The binder, a nanobody, covers a surface where strands, a loop and helices meet on a NifU N-terminal domain-containing protein of the NIF FeS cluster assembly system in Bacillota. All structures here are modeled, so every effect on binding is a prediction rather than a measurement.

Target: MQDEGGYVFLRLAILVERDIISQCGFYTAPEIPGSIVDAMSVIAAAAEGKAIMAAALISGESIKSALSELNLSDSELKKSADIAALMLHECLRNYSMKYNQARQERLSKAKSGQ

Starting binder: QVQLVESGGGSVQAGGSLRLSCAASGKTLSLGSMGWFRQAPGKEREGVAALDIDDDSTYYADSVKGRFTVSLDNAKNTVYLQMNSLKPEDTALYYCAAARFFSHNLLRPLRYRYWGQGTQVTVSA

Modelled complex:
Amino acid sequence: MQDEGGYVFLRLAILVERDIISQCGFYTAPEIPGSIVDAMSVIAAAAEGKAIMAAALISGESIKSALSELNLSDSELKKSADIAALMLHECLRNYSMKYNQARQERLSKAKSGQ
Amino acid sequence: QVQLVESGGGSVQAGGSLRLSCAASGKTLSLGSMGWFRQAPGKEREGVAALDIDDDSTYYADSVKGRFTVSLDNAKNTVYLQMNSLKPEDTALYYCAAARFFSHNLLRPLRYRYWGQGTQVTVSA
């Protein structure tokens, strides 16, 4: 998630092998609240090992129970979980865009080489 | 998948020393953090010492600062915990853990994805 200042303070990254997220990791800057770091940890663990389509169904709501042991208000818990889910979904959207772009480039080269 | 295997636990008298080892194998390239956690009977698992794999920054629980040292051998994908001046209250099952993140406060167990089976450390008075 990017700050209004334009810098990336929060990033999630995936490695995909045959439609499966084989590795899922993340980075947070030191100023990111611990509740958001905890939510990122939970959602990264939930996504690892999942097919892309299954990972796309993970939501902030689906990870709230794993975060319920934190001493947070309901609004802060929801905010942290929703931010983590947003980062995952943005990551999955970017993967899908890169995959489609590469496929279109391969199809374009095949036509011109015929 | 990352597999973590601890070794070096055992029994020692108070004031003694032990060195724990944790060998990591599998998809270790993108690991960002590794560390040591412990759990005594009836207590919650707590962070002991951890390091950032990229820059070797180290973090310690206040109860072990000055006595314990965490270190990494990148060539062997092995993290160590040197434990000196051991006290009976250090008695616990010691776990190695690893995660694929770069962040702050590396001593929170919730943030670690991969865990070893643990090695027992017993310190007698």
């Amino acid at each position: 998630m990017q700050d209004e200042g334009g810098y990336v303070f929060l990033r999630l990254a995936i490695l995909v092998e045959r439609d499966i997220i084989s590795q899922c990791g993340f980075y947070t800057a030191p100023e990111i609240p611990g509740s958001i770091v905890d939510a990122m940890s939970v959602i990264a663990a939930a996504a690892e090992g999942k097919a892309i389509m299954a990972a796309a169904l993970i939501s902030g709501e689906s990870i709230k129970s794993a975060l319920s042991e934190l001493n947070l208000s309901d609004s802060e818990l929801k905010k942290s979980a929703d931010i983590a889910a947003l980062m995952l979904h943005e990551c999955l959207r970017n993967y899908s865009m890169k995959y489609n772009q590469a496929r279109q480039e391969r199809l374009s080269k095949a036509k011109s080489g015929q | 998948q990352v597999q973590l295997v601890e070794s070096g636990g055992g029994s020692v008298q108070a004031g003694g020393s032990l060195r724990l080892s944790c060998a990591a194998s599998g998809k270790t390239l993108s690991l960002g953090s590794m560390g040591w956690f412990r759990q005594a009977p009836g207590k919650e698992r707590e962070g002991v010492a951890a390091l950032d794999i990229d820059d070797d920054s180290t973090y310690y629980a206040d109860s072990v600062k000055g006595r314990f040292t965490v270190s990494l051998d990148n060539a062997k994908n092995t993290v160590y915990l040197q434990m000196n001046s051991l006290k009976p209250e250090d008695t616990a099952l010691y776990y190695c853990a690893a995660a694929r993140f770069f962040s702050h406060n590396l001593l929170r167990p919730l943030r670690y994805r991969y865990w070893g089976q643990g090695t027992q450390v017993t310190v007698s008075a």

Numbering is sequential along each chain, with no antibody scheme. Changes are always in the binder, whose positions 27–30 lie in CDR1 and 100–114 in CDR3. Each variant is built on and compared with the baseline, the best design so far.

## Variant 1

Problem: What follows from changing phenylalanine 102 to alanine and histidine 104 to tryptophan? Phe102 pairs backbone to backbone with target Phe26 and Thr28. His104 rests on target Pro30 and hydrogen-bonds to the Pro30 and Ile32 backbone.

Solution: Predicted binding is greatly reduced. No reliable pose emerges; tryptophan may be too bulky for the target's loop.

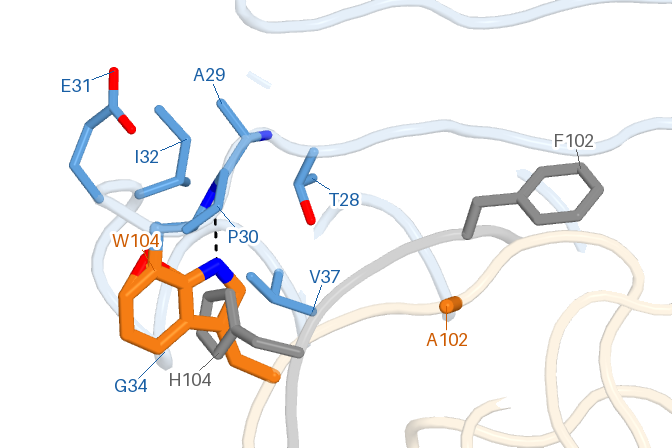
Histidine 104 to tryptophan and phenylalanine 102 to alanine near Thr28, Pro30 and Ile32, with old side chains gray, new ones orange and target residues blue. In every panel, a dashed line is a polar contact in that particular model; the text follows the consensus of the predictions, so the two can differ.

## Variant 2

Problem: How do phenylalanine 102 to asparagine and histidine 104 to arginine, at those same contacts, affect the favorability of binding?

Solution: It falls steeply in the model, and placement is uncertain. Arginine can donate hydrogen bonds, but perhaps not with histidine's compact geometry.

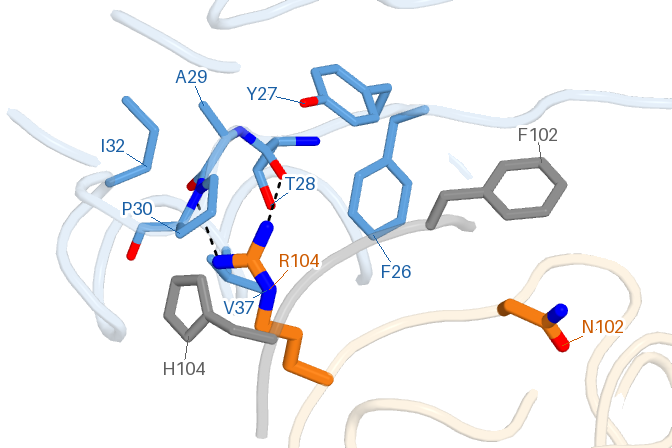
Histidine 104 to arginine and phenylalanine 102 to asparagine near target Phe26, Pro30 and Ile32.

## Variant 3

Problem: What do serine 103 to alanine and tyrosine 114 to isoleucine do? Ser103 hydrogen-bonds to target Thr28, and Tyr114 to target Glu48.

Solution: They severely impair predicted binding, leaving no dependable pose. Each removes a hydroxyl, and either loss could be responsible.

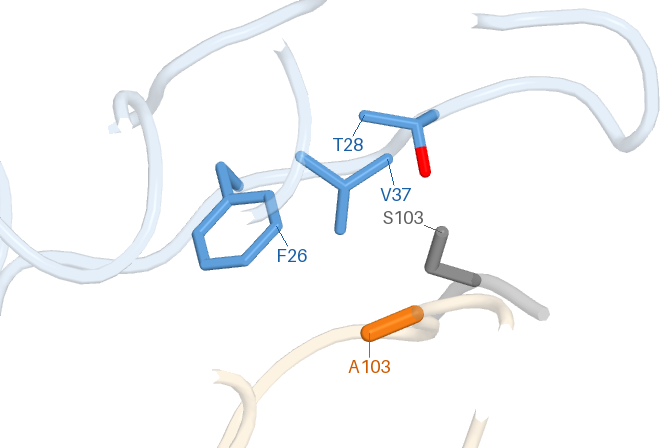
Serine 103 to alanine near target Phe26, Thr28 and Val37.

## Variant 4

Problem: Is binding preserved with leucine 110 to phenylalanine and tyrosine 114 to glutamine? Leu110 lies against target Asp38, Val42 and Leu70, while Tyr114 bonds to Glu48.

Solution: No, predicted binding is reduced, and the pose is uncertain. Glutamine may fall short of target Glu48, though neither change is tested alone.

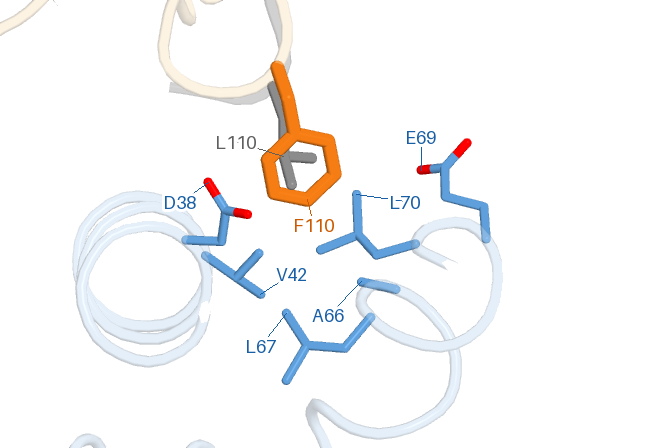
Leucine 110 to phenylalanine near target Asp38, Val42 and Leu70.

## Variant 5

Problem: With serine 30 to glycine and phenylalanine 102 to histidine, would binding strengthen? Ser30 hydrogen-bonds to target Gln23, and Phe102 pairs with the target backbone.

Solution: Yes, it is predicted to get much stronger, and this becomes the baseline. Gly30 only grazes target Gln23, His102 keeps the pairing with Phe26 and Thr28, and binder Gln1 gains a hydrogen bond to target Glu48. These contacts hardly explain so large a gain, and neither change can be credited alone.

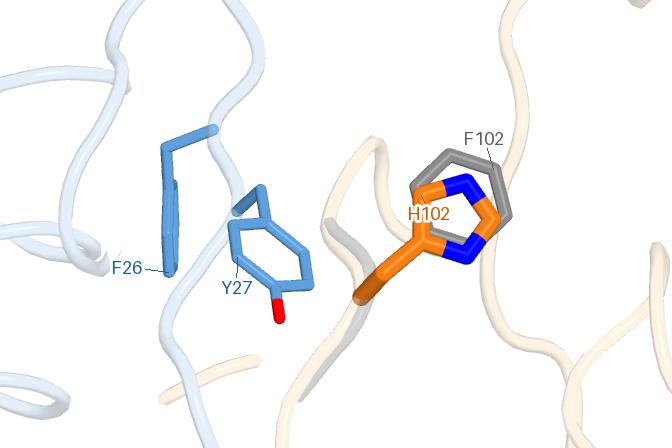
Phenylalanine 102 to histidine beside target Phe26 and Tyr27.

## Variant 6

Problem: Do histidine 102 to asparagine and histidine 104 to glycine hurt binding? His102 makes the backbone pairing; His104 now touches target Pro30 and Val37 and bonds to the Ile32 backbone.

Solution: Yes, predicted binding suffers badly, with no trustworthy pose. Glycine leaves no side chain to meet the loop, and losing the ring at 102 may also matter.

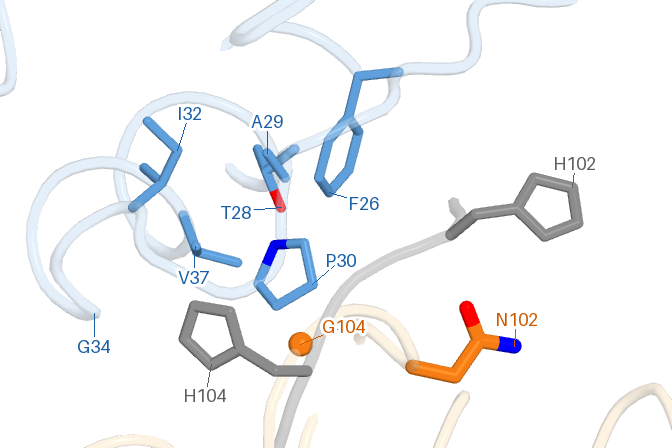
Histidine 104 to glycine and histidine 102 to asparagine near target Phe26, Pro30 and Ile32.

## Variant 7

Problem: What follows from arginine 100 to tyrosine and histidine 104 to isoleucine? Arg100 forms a salt bridge with target Glu48, hydrogen-bonds to Gln23, lies along Gln23 and Cys24, and pairs with the Phe26 backbone. His104 holds the target's loop.

Solution: Predicted binding is far weaker, and placement is unresolved. Losing arginine's charge or histidine's hydrogen bonding could explain it.

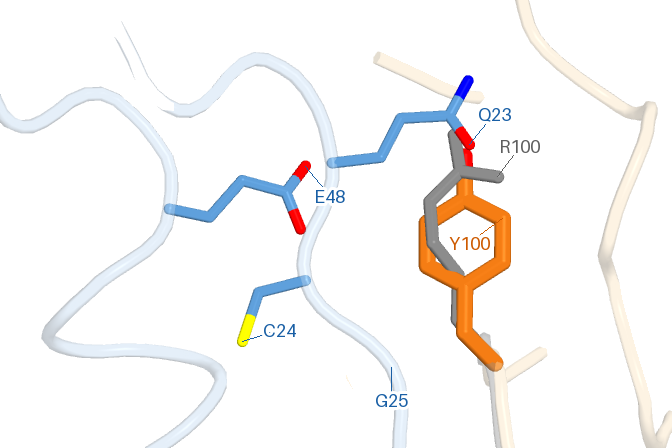
Arginine 100 to tyrosine near target Gln23, Cys24 and Glu48.

## Variant 8

Problem: How do serine 103 to isoleucine and tyrosine 114 to phenylalanine affect favorability? The old residues bond to target Thr28 and Glu48, respectively.

Solution: Computed favorability drops sharply, without a reliable pose. Keeping a ring at 114 does not rescue the pair, again suggesting that at least one hydroxyl matters.

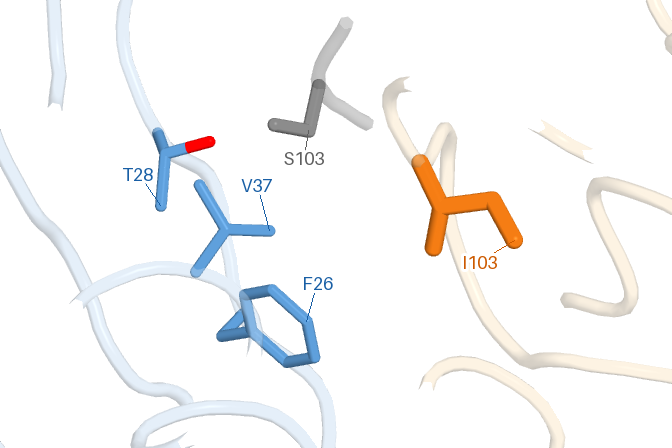
Serine 103 to isoleucine near target Phe26, Thr28 and Val37.

## Variant 9

Problem: What do leucine 110 to valine and arginine 111 to histidine do? Leu110 touches target Asp38, Val42 and Leu70. Arg111 forms a salt bridge with Asp38, bonds to the Gly34 backbone and lies against Val37 and Ser41.

Solution: They greatly impair modeled binding, and no pose is convincing. Both replacements are shorter, and mostly neutral histidine probably cannot sustain the salt bridge.

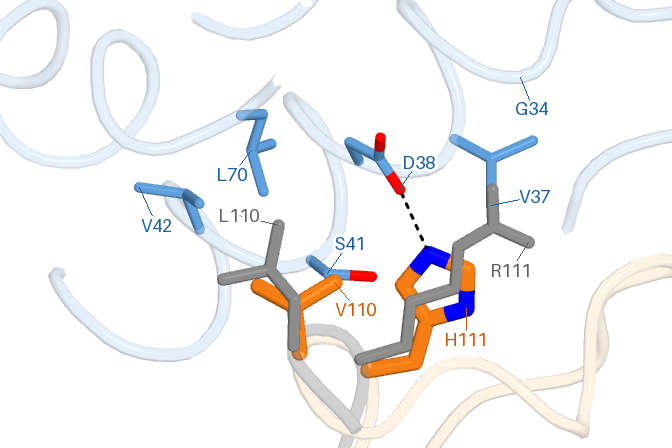
Arginine 111 to histidine and leucine 110 to valine near target Gly34, Asp38 and Val42.

## Variant 10

Problem: Is binding preserved with arginine 100 to glycine and phenylalanine 101 to histidine? Arg100 spans target Gln23, Cys24, Phe26 and Glu48, while Phe101 rests against Phe26.

Solution: No, predicted binding is much reduced, with placement in doubt. Glycine forfeits the charge, and polar histidine may be a poorer partner for target Phe26.

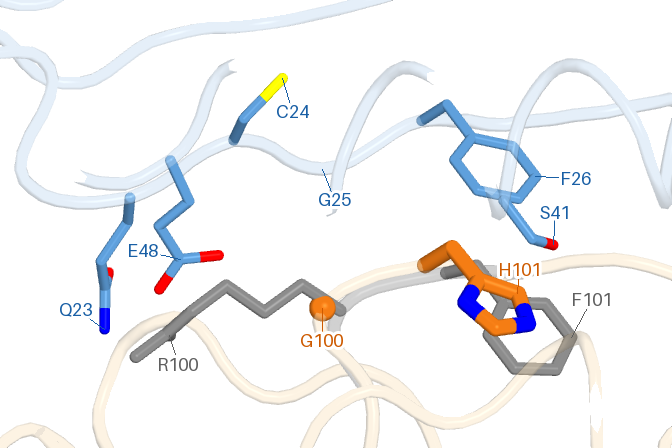
Arginine 100 to glycine and phenylalanine 101 to histidine near target Gln23, Phe26 and Glu48.

## Variant 11

Problem: With arginine 108 to tyrosine and arginine 113 to valine, would binding strengthen? Arg108 forms a salt bridge with target Asp38, and Arg113 leans on Ala45.

Solution: No, it is expected to weaken greatly, and no firm pose appears. Removing positive charges beside an acidic surface is a plausible cause.

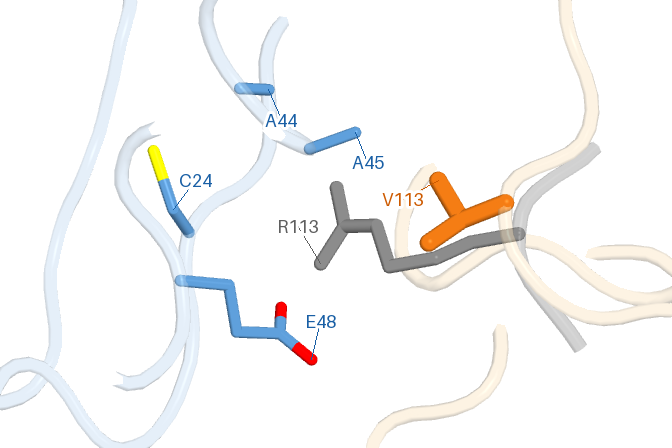
Arginine 113 to valine near target Ala45 and Glu48.

## Variant 12

Problem: Do serine 103 to phenylalanine and tyrosine 114 to isoleucine hurt binding? Again, the original residues bond to target Thr28 and Glu48.

Solution: Yes, severely, according to the model, which finds no dependable pose. Small and large nonpolar residues fare alike at 103, but Tyr114 is always replaced too, so the cause stays open.

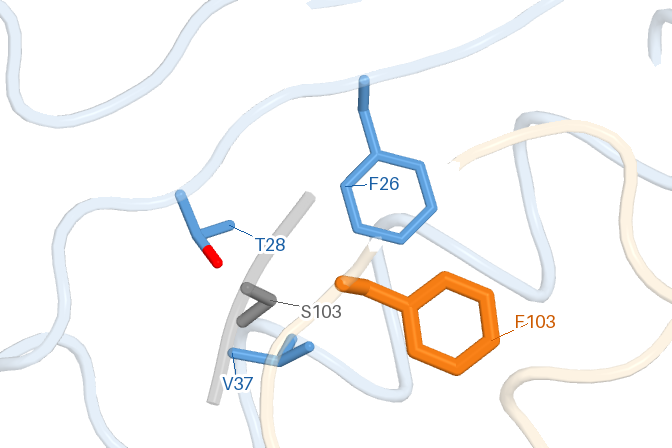
Serine 103 to phenylalanine near target Phe26, Thr28 and Val37.

## Variant 13

Problem: What follows from leucine 29 to serine and arginine 108 to tyrosine? Leu29 just brushes target Gln23, while Arg108 pairs with Asp38.

Solution: Predicted binding is greatly reduced, and the pose is uncertain. The lost salt bridge is a likely cause, although serine could also unsettle CDR1.

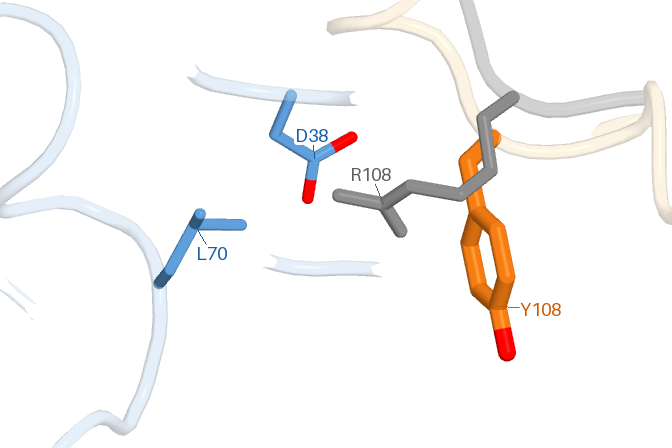
Arginine 108 to tyrosine near target Asp38 and Leu70.

## Variant 14

Problem: How do leucine 29 to valine and leucine 110 to phenylalanine affect favorability? Leu29 makes glancing contact with target Gln23, and Leu110 meets Asp38, Val42 and Leu70.

Solution: Predicted favorability goes up, and this becomes the baseline. Val29 makes a backbone hydrogen bond with target Gln23. Phe110 keeps leucine's contacts and also reaches target Leu67 and Glu69, while binder His104 loses touch with target Val37.

The larger ring plausibly covers the helical patch better, though Val29 may contribute. Variant 4 also carried Phe110, which suggests its setback came from Gln114, but the baselines differ.

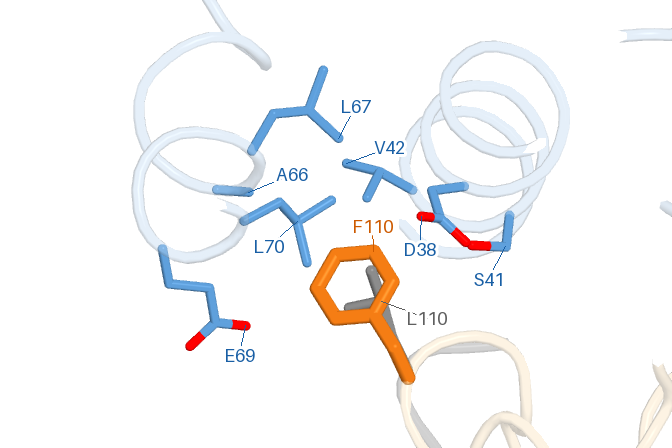
Leucine 110 to phenylalanine among target Val42, Leu67, Glu69 and Leu70.

## Variant 15

Problem: What do phenylalanine 101 to isoleucine and arginine 108 to tyrosine do? Phe101 touches target Phe26; Arg108 now lies against Asp38 as well as pairing with its charge.

Solution: They heavily impair predicted binding, leaving placement unresolved. Every variant with Tyr108 fares poorly, pointing to the salt bridge, though losing the ring at 101 may contribute.

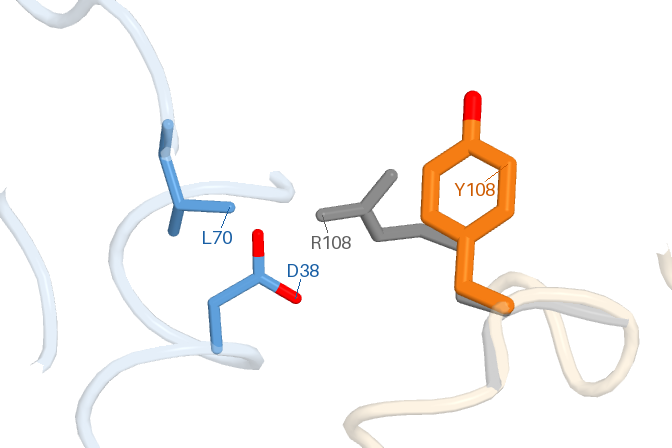
Arginine 108 to tyrosine near target Asp38 and Leu70, with the variant laid onto the earlier design's pose.

## Variant 16

Problem: Is binding preserved with phenylalanine 101 to tyrosine and phenylalanine 110 to isoleucine? Phe101 meets target Phe26, and Phe110 spans Asp38, Val42, Leu67, Glu69 and Leu70.

Solution: No, predicted binding is much reduced. Tyr101 still meets target Phe26, but Ile110 retains only Asp38 and Val42. The shrunken contact is the likelier cause, although tyrosine's added hydroxyl may also cost something.

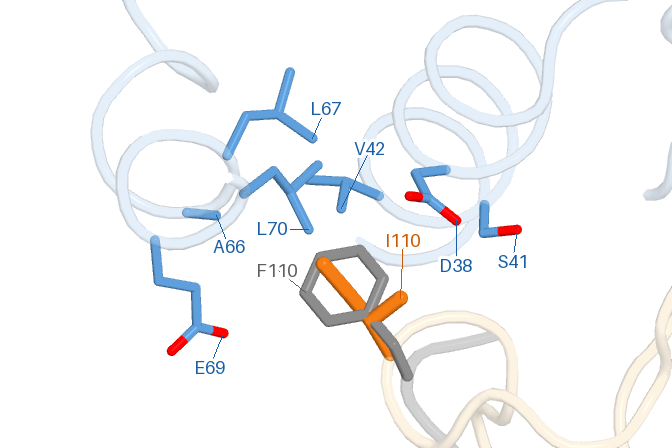
Phenylalanine 110 to isoleucine near target Asp38, Val42, Leu67 and Leu70.

## Variant 17

Problem: With arginine 100 to valine and phenylalanine 101 to threonine, would binding strengthen? Arg100 contacts target Gln23, Cys24, Phe26 and Glu48, and Phe101 sits against Phe26.

Solution: No, it is predicted to weaken greatly, with no reliable pose. These short side chains probably replace neither the salt bridge nor the aromatic contact.

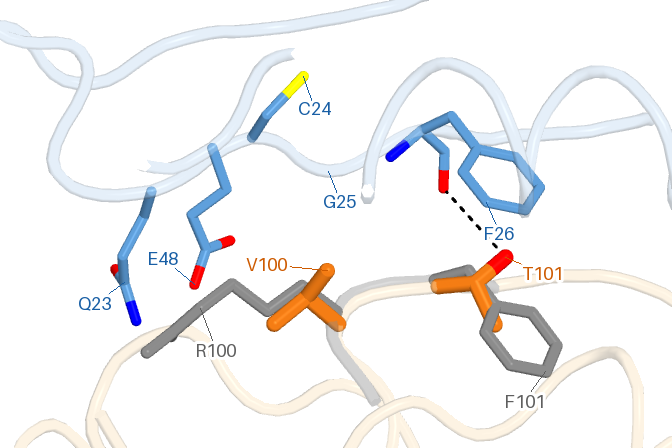
Arginine 100 to valine and phenylalanine 101 to threonine near target Cys24, Phe26 and Glu48.

## What the target favors

The best design is variant 14, carrying leucine 29 to valine, serine 30 to glycine, phenylalanine 102 to histidine and leucine 110 to phenylalanine. Its interface is modeled with confidence, and its predicted binding is far better than the starting binder's.

Final binder: QVQLVESGGGSVQAGGSLRLSCAASGKTVGLGSMGWFRQAPGKEREGVAALDIDDDSTYYADSVKGRFTVSLDNAKNTVYLQMNSLKPEDTALYYCAAARFHSHNLLRPFRYRYWGQGTQVTVSA

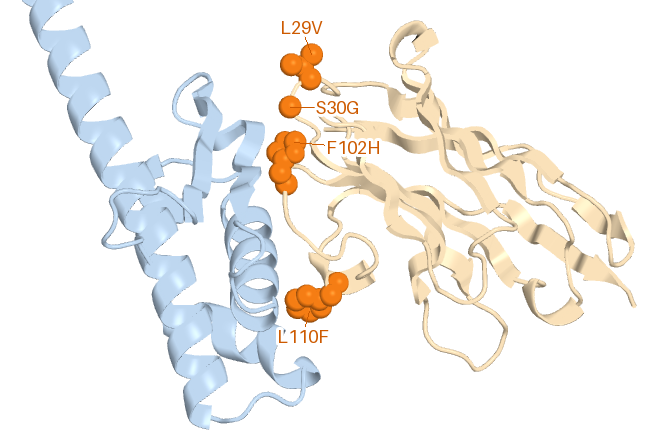
The final complex, with the target pale blue, the binder pale orange and side chains that differ from the start as orange spheres.

CDR3 carries most of the interface. Because changes come in pairs, each position's preference is an inference. The predictions favor backbone pairing from binder Arg100 and His102 to the target's Phe26–Thr28 strand, with Phe101 against Phe26 and compact, hydrogen-bonding His104 at the loop. They favor arginines at binder 100, 108 and 111 facing target Glu48 and Asp38, hydroxyls on Ser103 and Tyr114 for target Thr28 and Glu48, and a large hydrophobic ring at 110 reaching target Val42, Leu67 and Leu70.

CDR1 accommodates Val29 and Gly30 beside target Gln23, while binder Lys27, never varied, keeps a salt bridge with target Glu17. The predictions argue against removing the CDR3 charges or hydroxyls, replacing Phe101 or His104, and putting valine or isoleucine at 110.